Variants of a minibinder against a YCII-related domain-containing protein

The surface this binder covers, on a YCII-related domain-containing protein from Actinomycetes, is made of helices and their neighboring loops. It presents alanines, prolines, a leucine, a methionine and a tryptophan, alongside glutamines and charged side chains. All structures and outcomes here are computed, so each verdict reflects a predicted interface and not a measured affinity.

The target sequence is: MQYCLLMHYQEGPEAGLSEEDMAPARAAFARYADDLDAAGVLIGTQVLQSASATTTYTARNGKPEIQDGPFAETRERLGGVFVIDVPDLDAALQWAGRCPAAQWGSVEVRPVAVTYARGTGWYTP

The starting binder, 65 residues forming two helices, is: SADPDMLEFLQRLLKAQQRMLKELDAHHAKHGGHSDEAEREYREERARILKRIRLLQNNIKAMLQ

Predicted starting complex, target first:
Amino acid sequence: MQYCLLMHYQEGPEAGLSEEDMAPARAAFARYADDLDAAGVLIGTQVLQSASATTTYTARNGKPEIQDGPFAETRERLGGVFVIDVPDLDAALQWAGRCPAAQWGSVEVRPVAVTYARGTGWYTP
Amino acid sequence: SADPDMLEFLQRLLKAQQRMLKELDAHHAKHGGHSDEAEREYREERARILKRIRLLQNNIKAMLQ
Repeated sequence: MQYCLLMHYQEGPEAGLSEEDMAPARAAFARYADDLDAAGVLIGTQVLQSASATTTYTARNGKPEIQDGPFAETRERLGGVFVIDVPDLDAALQWAGRCPAAQWGSVEVRPVAVTYARGTGWYTP
Repeated sequence: SADPDMLEFLQRLLKAQQRMLKELDAHHAKHGGHSDEAEREYREERARILKRIRLLQNNIKAMLQ
């Protein structure tokens, strides 16, 4: 069964951190990805650019509306996702507890309903 | 047991939050007290920083055990 681990955290610049200060967090995320891969459960991950790079598009009354910034204004920003294949929610929560983002932010654990894979098309994971 | 990279990151983040609290209080001591809105914004921001500090202190403590 596949789960999204959606990571939400305060971004480094907003927390008063330099790029050098972020290096240990980047190393921890790299190790976490390696651990997931070594366990054979990693489907993929995307670590996002800053929320300041977000553009939001909506269609309202048949008309496109485009705005800079995220859809919701929050103090913890969506920072990325890990998609994992594990037996159940308890296993997904064990991995979420080991996620670096859990230590200063939050990990939202959501089962995947359907996925699209290049070459395969739509399937239920 | 603790990931040493995460421990170092949380310690750096804690120091940054403590510095932000000190700077917030210093700025308020010098320029504050001019409106109810400004005082509410100060108290709310201060409370948010303190909550982050407590979370970081607790998580660092748990990692060191």

Each variant edits the binder and is compared with the working design, meaning the best one so far.

What does p.Glu45Tyr do to binding, given that this helix 2 glutamate only grazes the target's Arg75? Nothing notable; predicted binding holds steady, and Glu45 stays. The tyrosine finds no lasting partner on the target, so the edit probably gives up little and gains little.

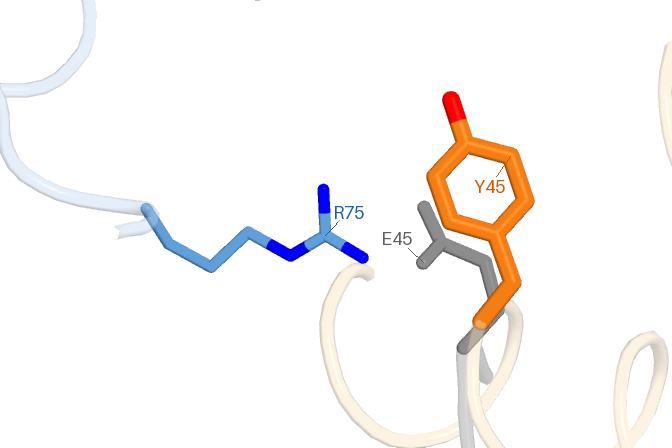
The p.Glu45Tyr edit beside target Arg75, with the old side chain in gray, the new one in orange and the target in blue. Throughout, dashed lines are the polar contacts of just the one model drawn; only those that persist from model to model count as bonds in the text.

Met63, near the end of binder helix 2, rests against the target's Gln103. Would p.Met63Leu be expected to raise or lower binding? Neither; it would likely leave binding unchanged, and the methionine is retained. Leucine makes no consistent contact with the target, which suggests that the methionine's contact is dispensable.

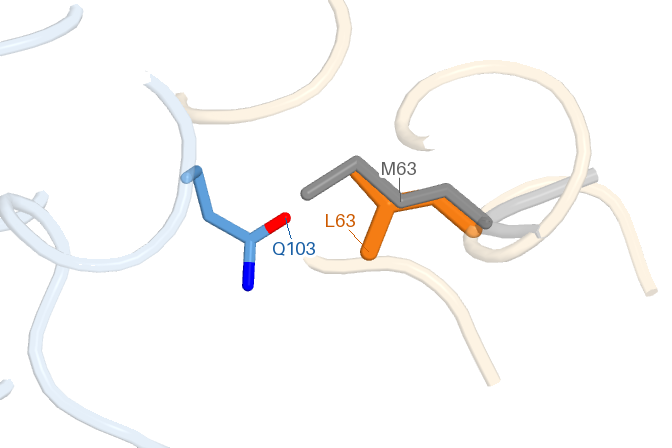
The p.Met63Leu edit with target Gln103.

Should p.Ala16Val, which enlarges a helix 1 residue lying against the target's Gly16, go into the affinity-maturation round? No; it is predicted to undermine binding. Valine touches target Gly16 and Leu17, but the binder's Met20 comes away from target Ala15. A branched side chain this close to the target's backbone may hold the neighboring helical turn off the surface.

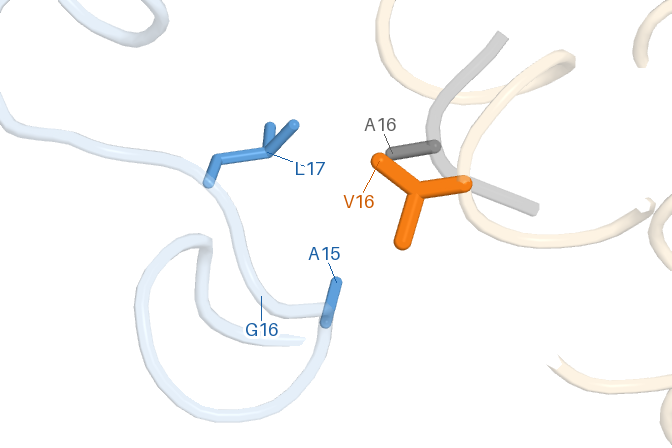
The p.Ala16Val edit with target Ala15, Gly16 and Leu17.

Phe9, on binder helix 1, nestles among the target's Leu17, Met22, Ala25 and Trp104. What does p.Phe9Asn do to binding? It weakens predicted binding severely and is dropped. The variant cannot be placed reliably on the target, so its contacts are unknown. A small polar amide is presumably a poor substitute for a ring that fills a hydrophobic pocket and shields it from water.

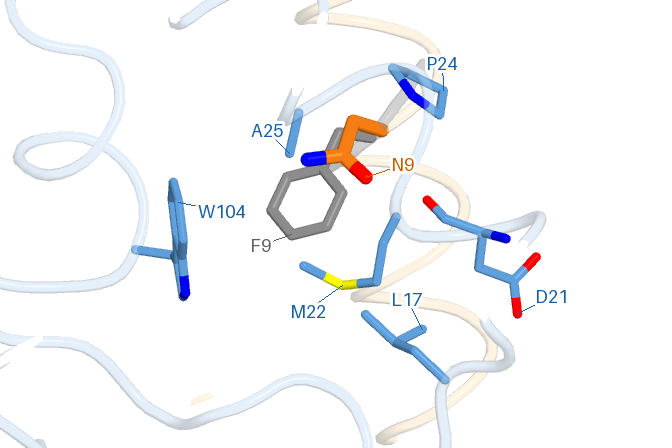
The p.Phe9Asn edit, laid onto the working design's pose, with target Leu17, Met22, Ala25 and Trp104.

The binder's Arg48, on helix 2, lies against the target's Arg75, bringing positive charges together. Would p.Arg48Ala be expected to raise or lower binding? Neither, most likely, so the working design stands. Alanine still touches Arg75 and removes the like charge. Either the repulsion costs little, or relieving it is offset by the loss of a long side chain.

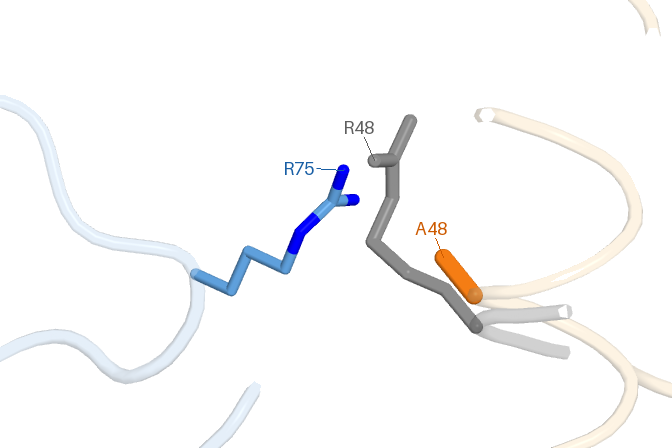
The p.Arg48Ala edit beside target Arg75.

Leu13, on binder helix 1, contacts the target's Leu17 and Trp104. Should p.Leu13Tyr be carried forward? Yes; it is predicted to boost binding and joins the working design. Tyrosine keeps those contacts, reaches target Ala15 and hydrogen-bonds to target Gln10. Meanwhile the binder's Arg52 leaves Gln10 for a salt bridge with target Glu76 and a hydrogen bond to the backbone of Trp104. A ring with a polar tip seems well suited to this border between hydrophobic and polar surface.

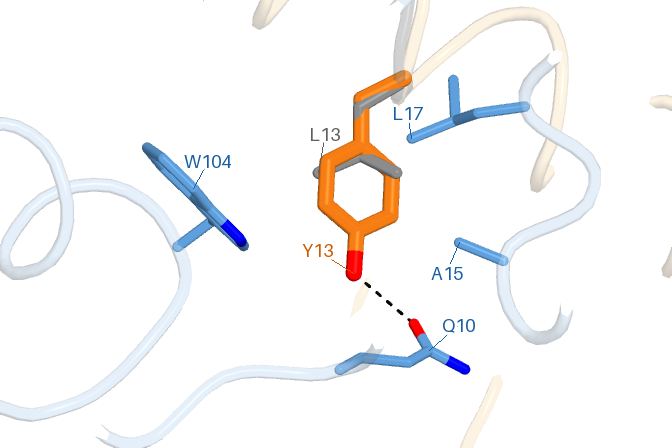
The p.Leu13Tyr edit with target Gln10, Ala15, Leu17 and Trp104.

What does p.Phe9Trp do to binding, in the pocket where the phenylalanine meets the target's Leu17, Met22, Ala25 and Trp104? It weakens modelled binding, so Phe9 remains. Tryptophan keeps these partners and adds target Pro24, and the binder's Arg12 and Tyr13 also gain contacts. Farther along helix 1, however, Ala16, Gln17 and Arg19 lose their hold on target Ala15 and Gly16. The larger ring may shift the helix, costing more at a distance than it gains nearby.

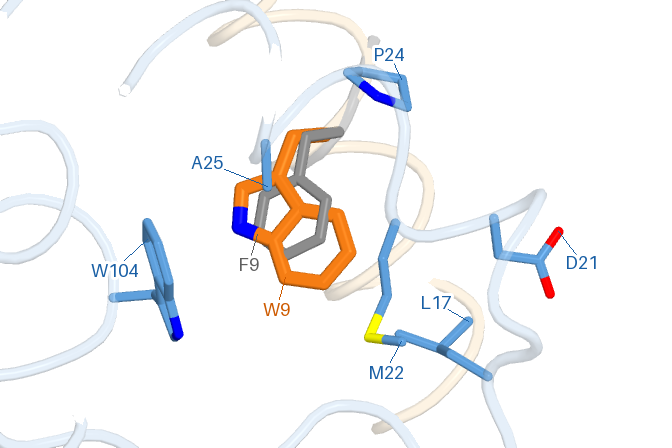
The p.Phe9Trp edit with target Leu17, Met22, Pro24, Ala25 and Trp104.

Asn59, on binder helix 2, hydrogen-bonds to the backbone of the target's Gln103. Would p.Asn59Gln be expected to raise or lower binding? Neither; it would likely make no difference, and Asn59 is kept. The longer amide still bonds to Gln103, while the binder's Leu10 loses touch with that residue. One arrangement appears to be about as useful as the other.

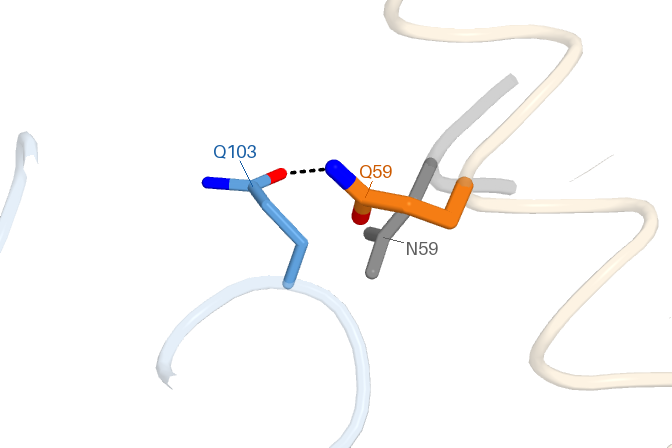
The p.Asn59Gln edit with target Gln103.

In the working design, Asp5 sits early in helix 1 against the target's Pro24, Ala27 and Arg31, forming a salt bridge with the arginine. Should p.Asp5Trp go into the maturation round? No; it is predicted to undermine binding badly. Tryptophan spreads over target Pro24, Ala25, Ala28 and Pro100, but the bridge is gone, and the binder's Met6, Glu8 and Arg12 all lose packing. Lost charge pairing and added bulk probably outweigh a new salt bridge between binder Glu45 and target Arg75.

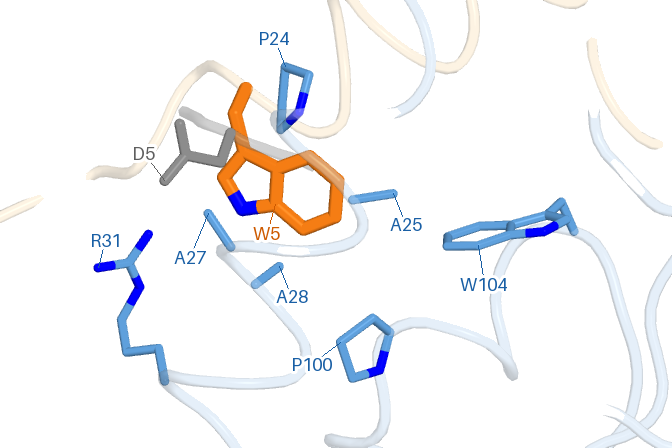
The p.Asp5Trp edit with target Pro24, Ala25, Ala27, Ala28, Arg31 and Pro100.

The binder's Tyr13 bonds to the target's Gln10 and leans on its Ala15, Leu17 and Trp104. What does p.Tyr13Ile do to binding? It weakens predicted binding and is set aside. Isoleucine retains only Leu17 and Trp104, much as leucine does, while the binder's Arg52 takes over Gln10. An aliphatic side chain apparently cannot replace the tyrosine's reach and hydroxyl.

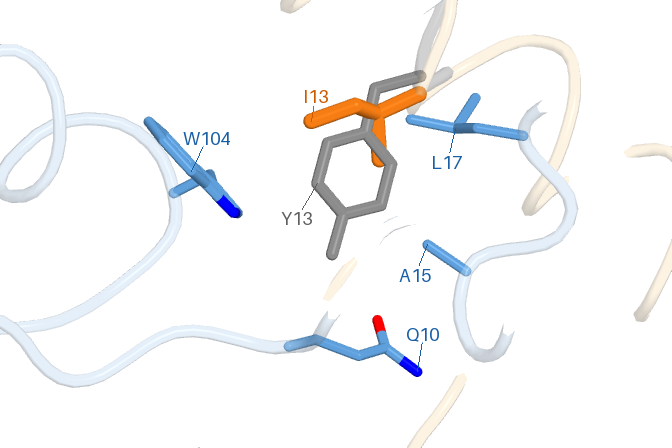
The p.Tyr13Ile edit with target Gln10, Ala15, Leu17 and Trp104.

Gln17, on binder helix 1, hydrogen-bonds to the backbone of the target's Ala15. Would p.Gln17Arg be expected to raise or lower binding? Lower it, most likely, so glutamine stays. Arginine bonds instead to the backbone of target Glu14 while touching Ala15, and the binder's Ala16 gains contact with target Leu17. These contacts do not readily explain the decline, though a long, flexible, charged side chain may cost more to hold in place.

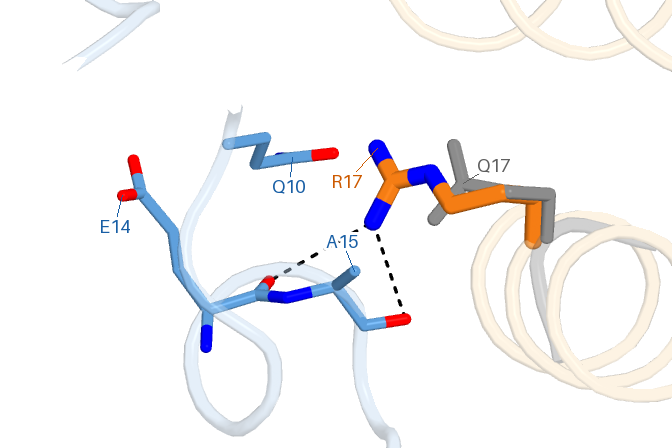
The p.Gln17Arg edit with target Gln10, Glu14 and Ala15.

Met6, on binder helix 1, stretches across the target's Ala28, Pro100, Gln103 and Trp104. Should p.Met6Val be taken forward? Yes; it is predicted to improve binding, and the working design now carries Val6 with Tyr13. Valine touches only Pro100 and Gln103, but the binder's Asp5, Phe9 and Ala16 newly reach target Ala28, Asp21 and Leu17, respectively. The shorter side chain may let the whole helix settle closer.

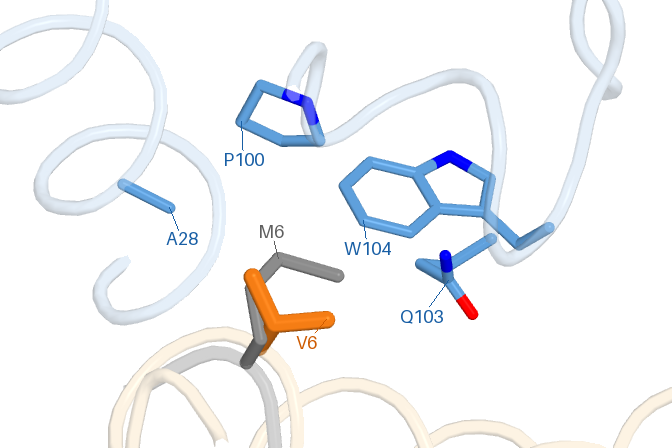
The p.Met6Val edit with target Ala28, Pro100, Gln103 and Trp104.

What does p.Arg48Gln do to binding, with the binder's arginine still pressed against the like-charged target Arg75? Nothing notable; computed binding holds steady, and the edit is left out. Glutamine preserves the contact without the charge. As with alanine, neutralizing this position seems insufficient by itself.

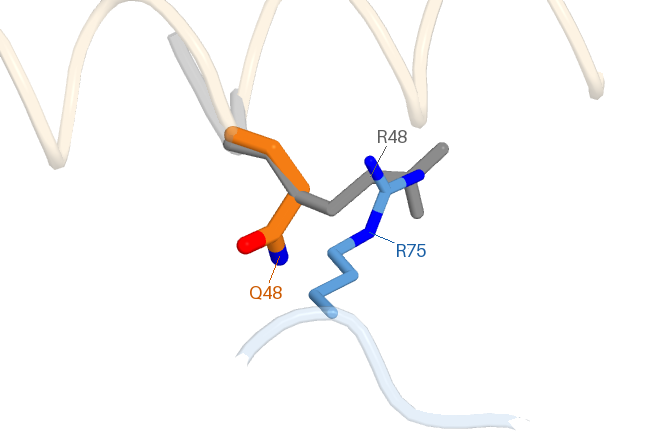
The p.Arg48Gln edit beside target Arg75.

Glu8, on binder helix 1, rests on the target's Pro24. Would p.Glu8Asp be expected to raise or lower binding? Neither, in all likelihood, and Glu8 remains. Aspartate has the same charge and still reaches the proline, so the extra methylene of glutamate appears unimportant.

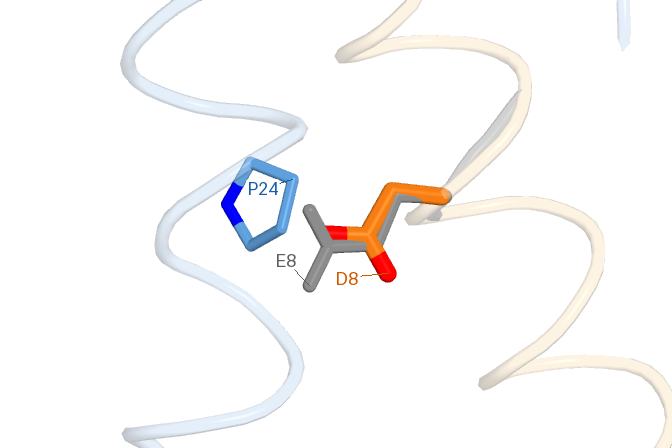
The p.Glu8Asp edit with target Pro24.

Arg52, on binder helix 2, forms a salt bridge with the target's Glu76 and bonds to the backbone of its Trp104. Should p.Arg52Tyr go into the maturation round? It is optional; predicted binding seems unaffected, and the working design keeps arginine. Tyrosine hydrogen-bonds to Glu76 and lies against target Gln10, while the binder's Asp5 picks up target Ala27. The new interactions plausibly balance those given up.

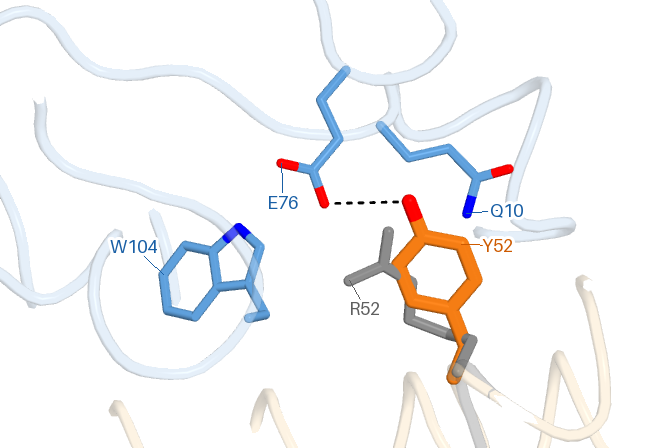
The p.Arg52Tyr edit with target Gln10, Glu76 and Trp104.

With Val6 in place, the binder's Tyr13 still engages the target's Gln10, Ala15, Leu17 and Trp104. What does p.Tyr13Ile do in this setting? It again weakens predicted binding, and tyrosine stays. Isoleucine touches only Trp104, and the binder's Arg52 turns to Gln10, abandoning target Glu76 and the Trp104 backbone. The tyrosine may therefore matter both for its own contacts and for how it positions Arg52.

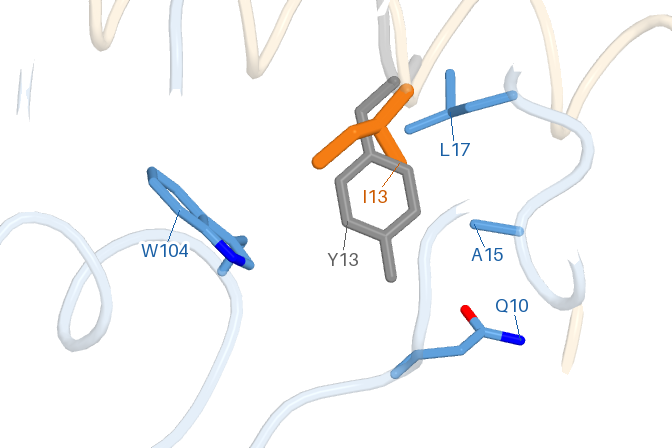
The p.Tyr13Ile edit among target Gln10, Ala15, Leu17 and Trp104.

Would p.Arg48Asn, which puts a short amide where the binder's arginine meets the target's Arg75, be expected to raise or lower binding? Neither; it would likely leave binding unchanged, and it is not adopted. Like alanine and glutamine, asparagine touches Arg75 without finding another partner, which may be why all three fare alike.

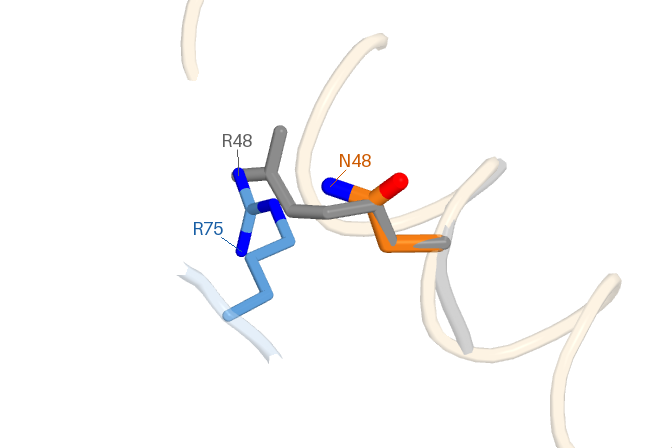
The p.Arg48Asn edit beside target Arg75.

Should p.Arg48Tyr, which puts an aromatic side chain where that arginine meets the target's Arg75, go into the maturation round? Yes; it is predicted to boost binding and enters the working design. Tyrosine lies against target Arg75 and Gln10 and hydrogen-bonds to target Glu76. Since the other uncharged replacements make no clear difference, the gain probably comes from the ring's packing and the hydroxyl's bond more than from removing the charge.

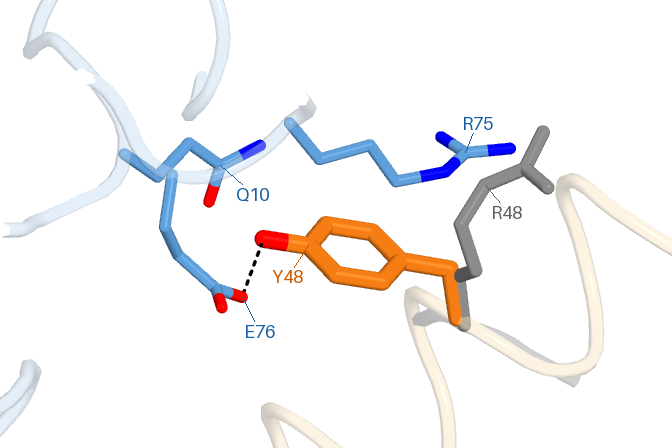
The p.Arg48Tyr edit with target Gln10, Arg75 and Glu76.

The best design overall is p.Met6Val/p.Leu13Tyr/p.Arg48Tyr, which has a confidently modelled interface and is predicted to bind far better than the starting binder. Its sequence is: SADPDVLEFLQRYLKAQQRMLKELDAHHAKHGGHSDEAEREYREERAYILKRIRLLQNNIKAMLQ

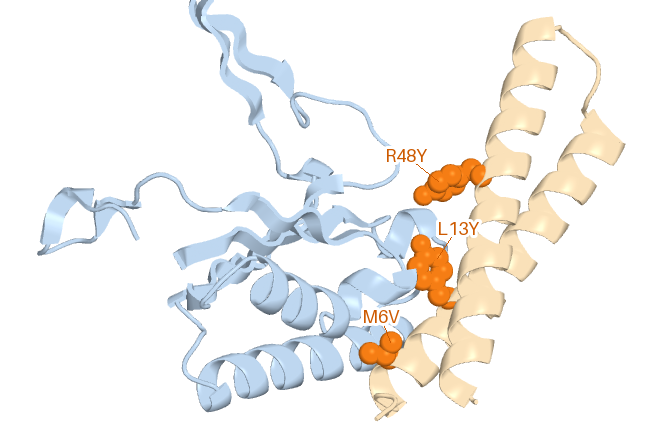
The whole final complex, with the target in pale blue, the binder in pale orange and the side chains of p.Met6Val/p.Leu13Tyr/p.Arg48Tyr as orange spheres.

The predictions favor a binder whose first helix lays well-fitted aromatic rings against the target's Leu17 and Trp104: phenylalanine at position 9, and tyrosine at 13, where it can also bond to target Gln10. Compact side chains are preferred on either side, valine at 6 and alanine at 16. Polar anchors complete this helix, with Asp5 pairing with target Arg31 and Gln17 bonding to the backbone of target Ala15. On the second helix, the favored residues are tyrosine at 48 and either arginine or tyrosine at 52, all able to reach target Glu76. Binder positions 8, 45, 59 and 63 tolerate the edits tried.

The predictions argue against a small polar residue or a larger ring at binder position 9, an aliphatic residue at 13, arginine at 17, extra bulk at 16, and trading the acid at 5 for tryptophan. They favor added contacts only where the rest of the binder stays seated on the target.